The target is an HTH luxR-type domain-containing protein from Pseudomonadota.

Target sequence: MEATVETAPAGGPVSPLVQLTPTQMKVLRGVHSGQLNKQIAYELGIAEATVKAHMTALMRKLNVRNRTQVAIAAQALQI

Starting antibody Fv, with heavy (HC) and light (LC) chains each numbered sequentially: VH: QVQLVQSGAEVKKPGASVKVSCKAFGYTFTDYSIHWVRQAPGQGLEWVGWILPKSGKTNYAQKFQGRVTMTRDTSISTAYMELSRLRSDDTAVYYCARNSLIIAGFYIWGQGTMVTVSS VL: DIQMTQSPSSVSASVGDRVTIACRASESILDVLNWYQQRPGKAPQLLIYAASKLHSGVPSRFSGSGSGTDFTLTINSLQPEDFATYYCQQDFDVPSTFGGGTKLEIK

Folding the sequences together gives this model.
């Protein structure tokens, strides 16, 4: 069975990074560098469930649907 | 039995420093963050900061930046909070609390340490 | 910083009543909202995490609801031991912040 890969649009004239909180930016950087949610949680001093909540919020702000697309968006935005 | 046991009450003069200890029992000290929360008499709860015992990394509320230092000694499973240049409005009960790294919430609290700052 | 506004600051109610306490965040915290009970002279105790999930050992008369910015703690059939101060807390972002508290007086 063929898997569907969804590609997030790159940021336009107004970067979606402007809307990320400092914590969401740190989560985004952790995802971009290949960290697990557990590793991100420990580095930030917050629960893994809270990292997942931030992932949900930042995916909405970046208009992406999964972790892979978050990493692609992070690369495209040159973070 | 998982618990946090804090050092006893302190009375200090303005300008002094205080160091409160928080000893962990019944769990792997380095696997969880330790948060410090204070409560002035008759007032609400105020977050002071956290320490990650494994790395020693800290994060302080802006209000306390420059006056608070959080440390730990992993060999005795103990966290410390030191507050310097004390003033009368630092009078409060200081709690340590453990955060779960899986779900949010402070579900293990120390008994509290009363710090009184008076001339 | 995320400000937590709690209301009312105090409430007087009778045993058996339903009491509702509100908590509002200054920006979305999704469901990362905790409720604590603090009895006089004691450390706070966790009641509810993730806005609506009861912590172990908490009686079912306590419930939480809400997401985003608006949250509610409800106590059904108030009991004498429920006399306490209640605090909401966001643990979504640093610094973690608490509401100003709601003192529940029985009578």
């Amino acid at each position: 069975m063929e898997a569907t890969v969804e590609t997030a649009p790159a940021g336009g004239p107004v970067s979606p990074l402007v809307q990320l909180t400092p914590t969401q930016m740190k989560v985004l950087r952790g995802v971009h560098s290949g960290q697990l949610n557990k590793q991100i949680a420990y580095e930030l001093g917050i629960a893994e469930a809270t990292v997942k909540a931030h992932m949900t919020a930042l995916m909405r702000k970046l208009n992406v649907r999964n972790r892979t697309q978050v990493a692609i968006a992070a690369q495209a935005l040159q973070i | 039995q998982v618990q946090l046991v804090q050092s006893g009450a302190e009375v200090k003069k303005p300008g002094a420093s205080v160091k409160v200890s928080c000893k962990a029992f019944g769990y792997t000290f380095t696997d969880y963050s330790i948060h410090w929360v204070r409560q002035a008499p008759g007032q609400g709860l105020e977050w002071v900061g956290w320490i990650l015992p494994k790395s020693g990394k800290t994060n302080y509320a802006q209000k306390f930046q420059g006056r608070v230092t959080m440390t730990r000694d992993t060999s005795i499973s103990t966290a410390y909070m030191e507050l310097s240049r004390l003033r009368s409005d630092d009078t409060a009960v200081y709690y340590c609390a453990r955060n779960s790294l899986i779900i949010a919430g402070f579900y293990i609290w120390g008994q509290g340490t009363m710090v009184t700052v008076s001339s | 910083d995320i400000q937590m506004t709690q209301s009312p600051s105090s409430v007087s109610a009778s045993v058996g009543d339903r009491v509702t306490i509100a908590c509002r965040a200054s920006e979305s915290i999704l469901d990362v909202l905790n409720w604590y009970q603090q009895r006089p002279g004691k450390a706070p105790q966790l009641l509810i995490y993730a806005a609506s999930k009861l912590h172990s050992g908490v009686p079912s008369r306590f419930s939480g609801s809400g997401s985003g910015t608006d949250f509610t703690l409800t106590i059904n059939s108030l009991q004498p031991e429920d006399f306490a101060t209640y605090y909401c807390q966001q643990d979504f972002d640093v610094p973690s912040t608490f509401g100003g508290g709601t003192k529940l007086e029985i009578k």

All structures and effects are computed rather than measured, with each effect resting on a structure prediction model's interface score.

## Step 1: LC D91N and F92L

With LC D91N and F92L in CDR-L3, the design scores far below the starting antibody, which remains the current lead. LC D91 originally grazes target T50, while LC F92 rests against target A53 and H54 and hydrogen-bonds to H54 through its backbone. The variant cannot be placed reliably, so the lost charge, the lost ring or both could be responsible.

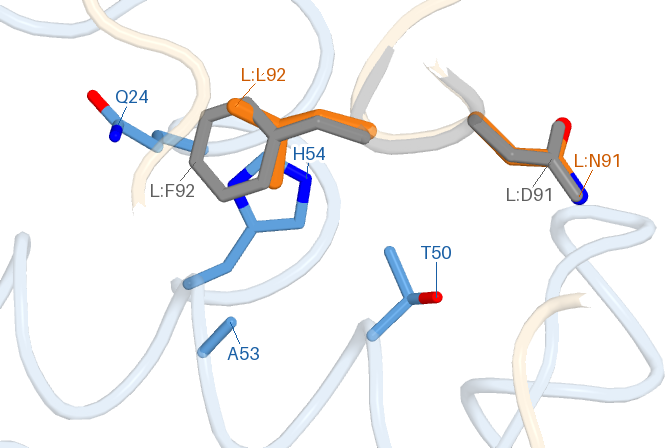
LC F92L and D91N beside target Q24, T50, A53 and H54, with old side chains gray, new ones orange and target residues blue. Dashes in these pictures mark polar contacts in a single prediction; the discussion ignores those that don't recur across predictions.

## Step 2: HC I102E and LC L30I

With HC I102E in CDR-H3 and LC L30I in CDR-L1, predicted affinity rises sharply, and this design becomes the current lead. HC 102 keeps its backbone hydrogen bond with target A49. LC 30 holds target A53 but releases T56, and LC V32 gains contact with target T50. These small shifts do not explain so large a gain, and neither mutation can be credited alone.

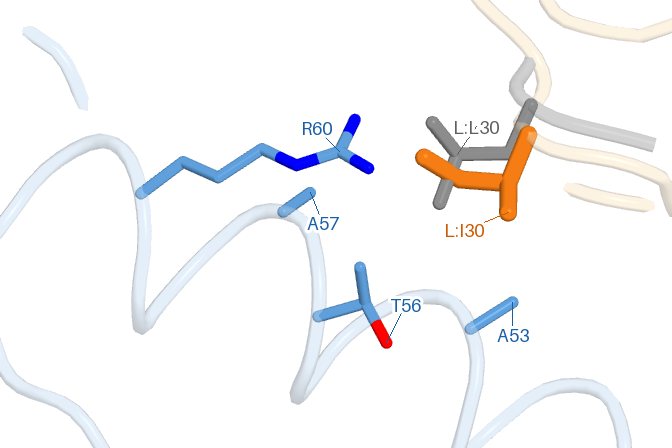
LC L30I beside target A53, T56, A57 and R60.

## Step 3: HC L52R and LC V32A

HC L52R in CDR-H2 and LC V32A in CDR-L1 together come out far behind in the prediction. In the current lead, HC L52 lies against target Y42, E43 and G45, and LC V32 against target T50. The variant has no dependable placement, possibly because two nonpolar contacts are disturbed at once.

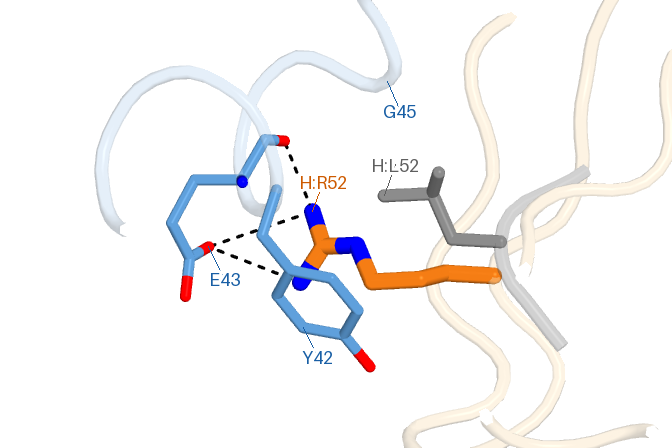
HC L52R beside target Y42, E43 and G45.

## Step 4: LC D93E

LC D93E in CDR-L3 is inferior by the score. Aspartate hydrogen-bonds to target T23 and fits against T23 and H54. Glutamate keeps that bond and adds one to target T21, but loses the close packing with T23. The longer side chain may fit less neatly despite its extra bond.

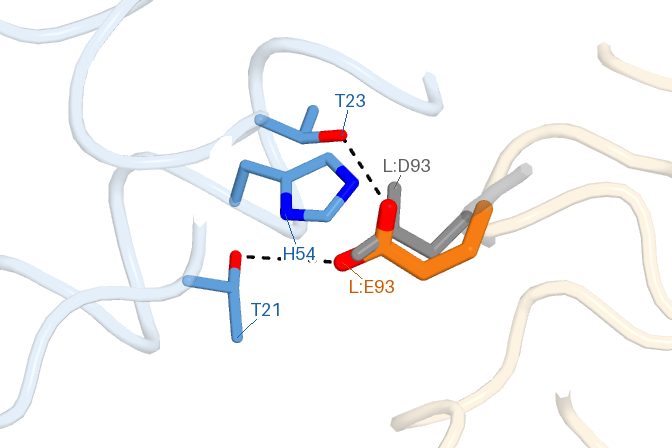
LC D93E with target T21, T23 and H54.

## Step 5: HC L101Y and LC V94S

Pairing HC L101Y in CDR-H3 with LC V94S in CDR-L3 is predicted to be harmful. Tyrosine retains the backbone bond to target E48 and adds packing and a hydrogen bond with target K38. However, LC 94 loses its faint contact with target T23, and neighbouring LC D93 no longer nestles against target T23 and H54. The light-chain losses may outweigh the new contacts.

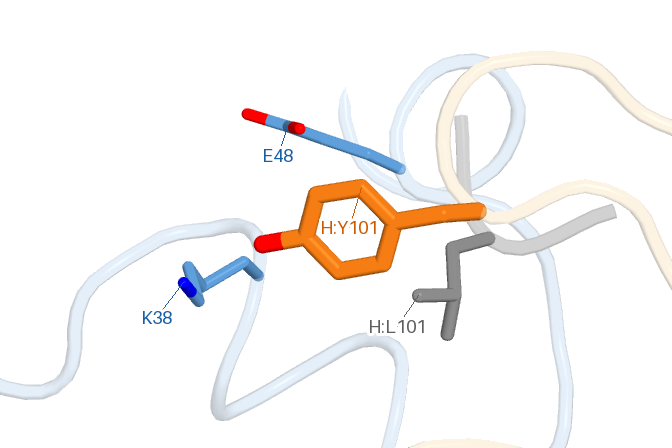
HC L101Y near target K38 and E48.

## Step 6: HC L101W

HC L101W scores about level with the current lead and is not kept. Tryptophan preserves the backbone bond to target E48 and leans on target K38 and Y42. Meanwhile, HC L52 loses target Y42 and LC V32 loses target T50, suggesting that the large ring merely trades one set of contacts for another.

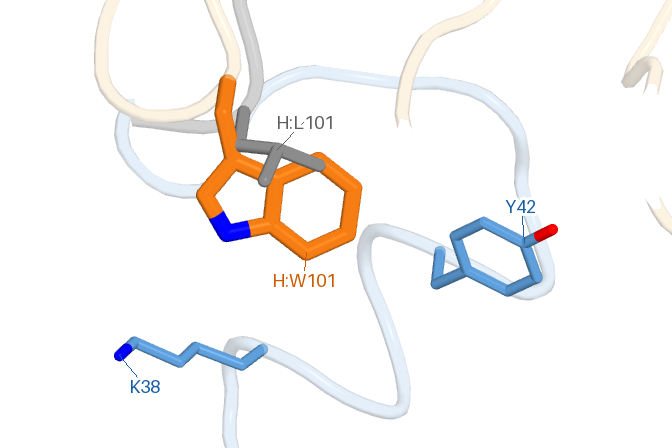
HC L101W near target K38 and Y42.

## Step 7: HC A104P, HC Y107D and LC D93E

HC A104P and Y107D in CDR-H3, combined with LC D93E, leave predicted affinity about unchanged and are not carried forward. Proline skims target A49 as well as the A47 and T50 that alanine reaches, while HC 107 makes no lasting contact either way. LC E93 again hydrogen-bonds to target T21 and T23. Since LC D93E alone scores lower, one or both heavy-chain mutations probably compensate.

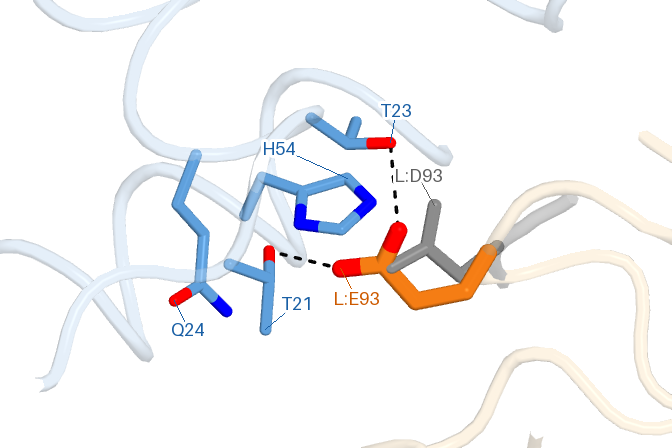
LC D93E with target T21, T23, Q24 and H54.

## Step 8: HC K57P, LC F92L and LC D93S

Under HC K57P in CDR-H2 plus LC F92L and D93S, predicted affinity falls steeply. HC K57 only brushes target E43, but the two light-chain residues engage target T23, A53 and H54. No trustworthy complex emerges for the variant. LC F92L is shared with step 1, making the missing ring a suspect, although neither step isolates it.

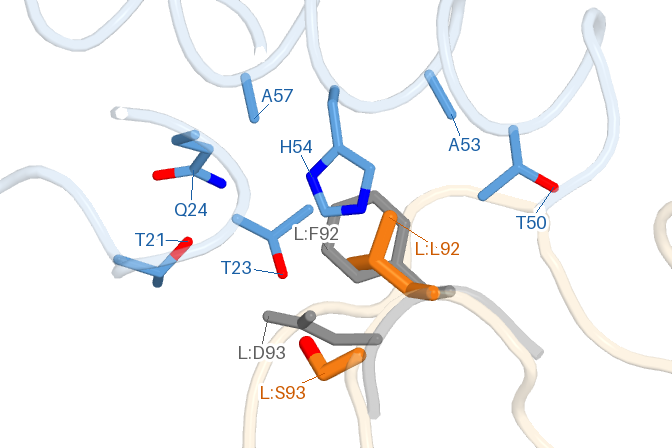
LC F92L and D93S, overlaid on the earlier design's pose, with target T21, T23, Q24, T50, A53, H54 and A57.

## Step 9: HC L52I

HC L52I is predicted to be harmless, but offers no gain and is not kept. Leucine touches target Y42, E43 and G45, whereas isoleucine, which branches nearer the backbone, retains only G45. The backbone bond from HC K54 to target Y42 also disappears, along with some light-chain packing, so these contacts appear dispensable here.

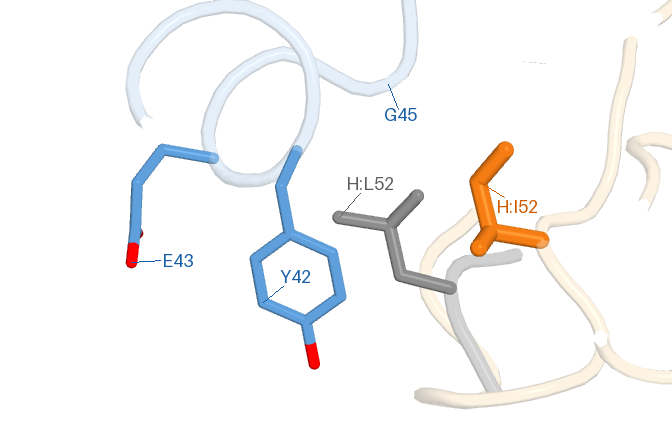
HC L52I beside target Y42, E43 and G45.

## Step 10: HC L52I, L101R and I103E

The combination of HC L52I, L101R and I103E is superior by the score and becomes the current lead. HC I52 again keeps only target G45. In CDR-H3, HC 101 retains its backbone bond to target E48, and HC 103 still just grazes target A47 and A49. Elsewhere, LC I30 gains target T56 and LC D93 bonds to target T21. As HC L52I alone is neutral, the gain plausibly involves the new charged residues, though neither forms a salt bridge with the target.

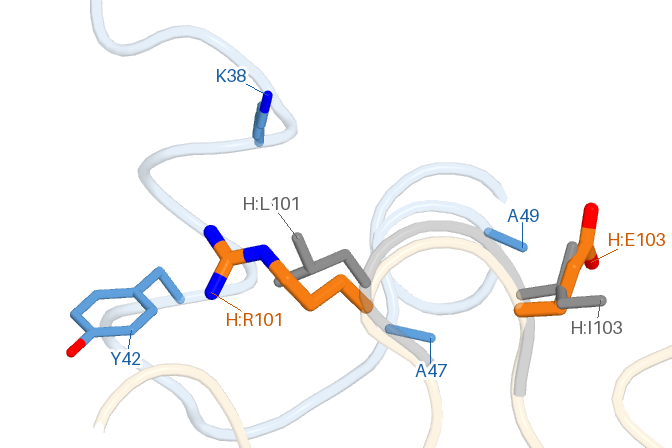
HC L101R and I103E near target K38, Y42, A47 and A49.

## Step 11: HC W50E and N99T

HC W50E in CDR-H2 with HC N99T in CDR-H3 scores far below the current lead. Tryptophan sits against target L44, whereas glutamate only brushes G45. HC 99 also loses its light contact with target G45 and A47. Replacing a broad ring with a charge beside a leucine is a likely cost, but the two effects cannot be separated.

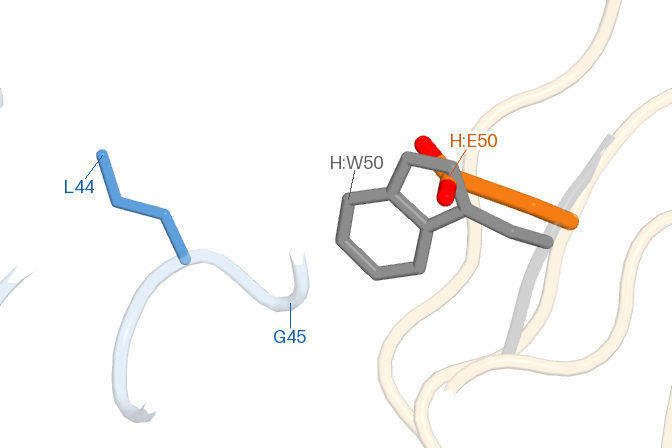
HC W50E beside target L44 and G45.

## Step 12: HC I52L, HC K54Y and LC I30A

HC I52L and K54Y in CDR-H2, together with LC I30A, are predicted to be very harmful. HC 52 shifts from target G45 to Y42, and HC 54 adds a backbone bond to its existing Y42 contact. LC 30 goes from covering target A53 and T56 to scarcely reaching A53, and LC D93 loses its bond to target T21. Alanine may be too small for this helix surface, though the other mutations could contribute.

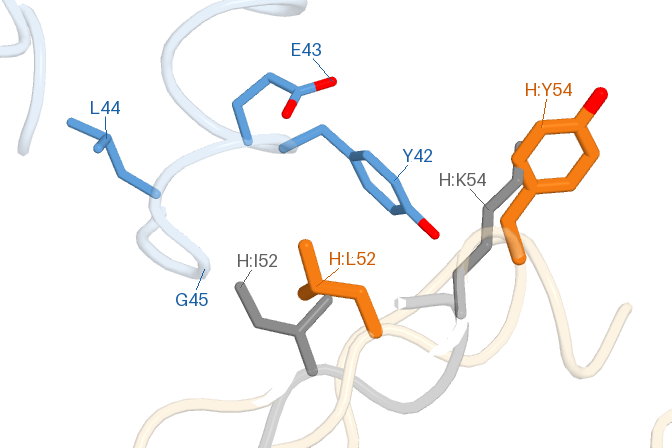
HC I52L and K54Y with target Y42, E43, L44 and G45.

## Step 13: LC S28K and I30V

Predicted affinity falls with LC S28K and I30V in CDR-L1. Serine lies at the edge of target R60, while lysine makes no persistent contact, perhaps because the positive charges repel. Valine keeps target A53 but loses T56. Either change could account for the decline.

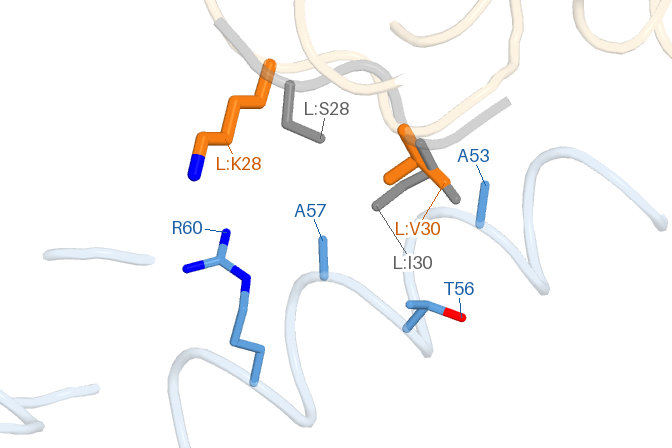
LC I30V and S28K near target A53, T56, A57 and R60.

## Step 14: HC N99S and LC I30Y

HC N99S with LC I30Y comes out behind in the prediction. Serine gives up asparagine's slight contacts with target G45 and A47. Tyrosine extends along target T56, A57 and R60 but leaves A53. Its wider reach apparently does not make up for the losses at one or both positions.

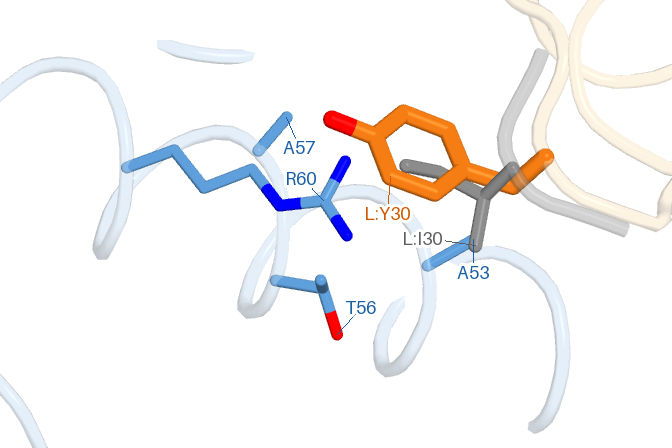
LC I30Y near target A53, T56, A57 and R60.

## Step 15: HC R101I, HC A104S and LC V94L

The variant carrying HC R101I, HC A104S and LC V94L roughly ties with the current lead and is set aside. Isoleucine keeps the backbone bond to target E48 and adds contact with K38. Serine skims target A47 and T50 as alanine does, and LC 94 loses its marginal contact with target T23. Arginine thus seems inessential at HC 101, at least in this combination.

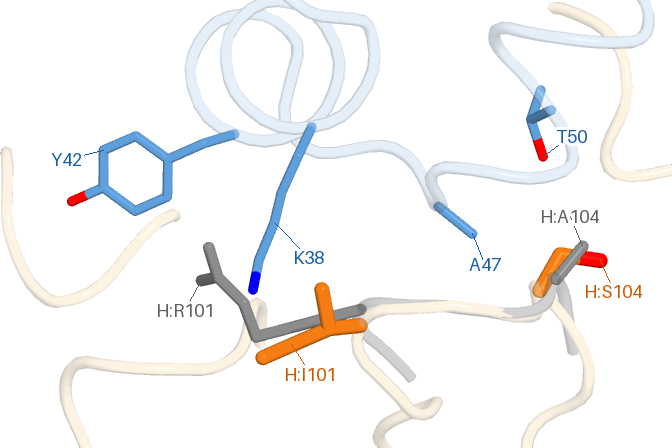
HC R101I and A104S with target K38, Y42, A47 and T50.

## Step 16: HC R101F and LC I30A

HC R101F with LC I30A is greatly inferior by the score. The replaced residues supply a backbone bond to target E48 and packing against target A53 and T56, respectively, and the variant's placement is too uncertain to assign contacts. The tolerance of tryptophan at HC 101 in step 6 and the drop in step 12 point tentatively to LC I30A.

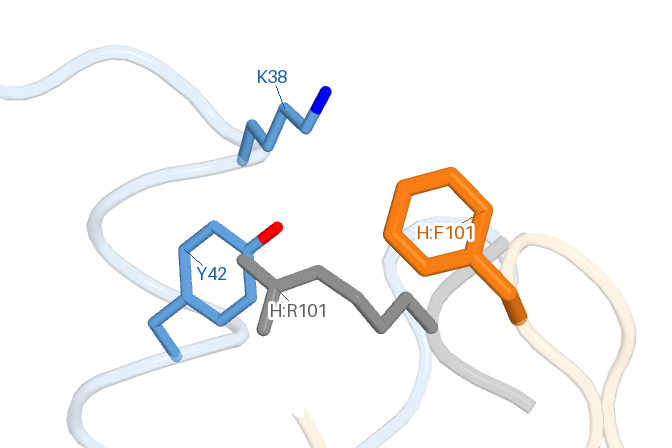
HC R101F near target K38 and Y42.

## Step 17: HC D31V

HC D31V in CDR-H1 is neutral in the prediction and is not adopted. Neither residue contacts the target consistently, which probably explains why exchanging a charge for a nonpolar group matters so little.

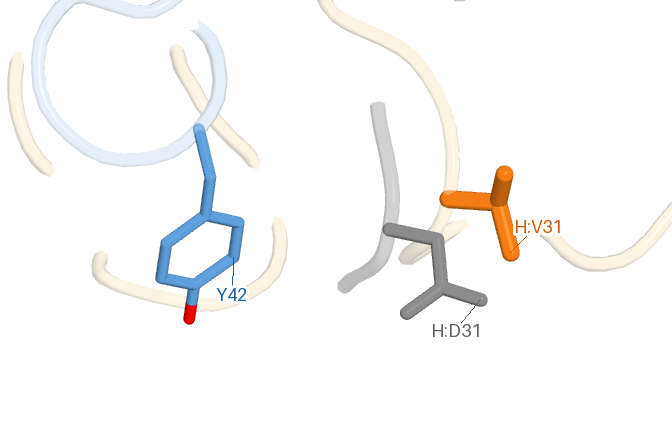
HC D31V with target Y42.

## Step 18: HC A104P

HC A104P comes out ahead in the prediction and becomes the current lead. Alanine lightly touches target A47 and T50, and proline adds an equally slight contact with A49. Because proline restricts the backbone, it may steady CDR-H3 in the shape that pairs with target E48 and A49. This would also fit the apparent compensation in step 7.

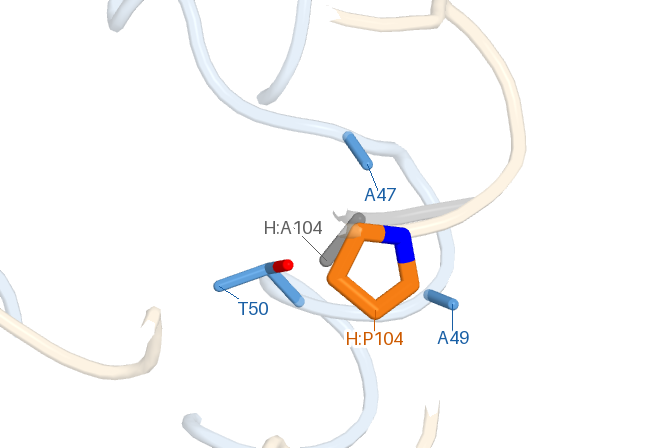
HC A104P beside target A47, A49 and T50.

## The final design and what the predictions favor

The step 18 design is the best overall and scores far above the start. It carries HC L52I, L101R, I102E, I103E and A104P, plus LC L30I, and its interface is predicted with confidence.

Final sequence: VH: QVQLVQSGAEVKKPGASVKVSCKAFGYTFTDYSIHWVRQAPGQGLEWVGWIIPKSGKTNYAQKFQGRVTMTRDTSISTAYMELSRLRSDDTAVYYCARNSREEPGFYIWGQGTMVTVSS VL: DIQMTQSPSSVSASVGDRVTIACRASESIIDVLNWYQQRPGKAPQLLIYAASKLHSGVPSRFSGSGSGTDFTLTINSLQPEDFATYYCQQDFDVPSTFGGGTKLEIK

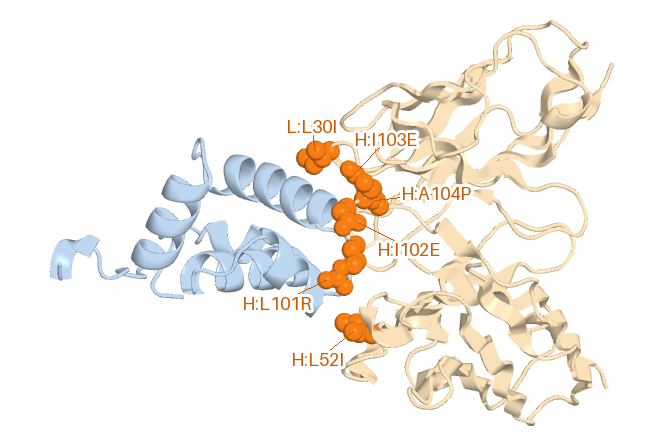
The final complex, with the target pale blue, the binder pale orange and side chains that differ from the start as orange spheres.

The predictions favor a CDR-H3 whose backbone at HC 101 and 102 pairs with target E48 and A49. Several side chains are tolerated at HC 101, and reaching target K38 brings no evident gain. Proline at HC 104 is the only mutation predicted to help on its own, while glutamates at HC 102 and 103 belong to favorable combinations.

Around target Y42 to G45, HC S33 and N99 offer polar side chains to the G45 backbone, HC K54 lies against Y42, and HC 52 accepts leucine or isoleucine. Tryptophan appears worth retaining at HC 50. HC K57 sits near the like-charged target K26, a possible liability.

On the light chain, the favored pattern is isoleucine at LC 30 against target A53 and T56, phenylalanine at LC 92 against target A53 and H54, and a short aspartate at LC 93 bonding to target T21 and T23. The predictions disfavor LC D93E alone. On the weaker evidence of combined mutations, they also disfavor small residues or tyrosine at LC 30, loss of the LC 92 ring, replacement of HC N99, and charges at HC 50 or 52.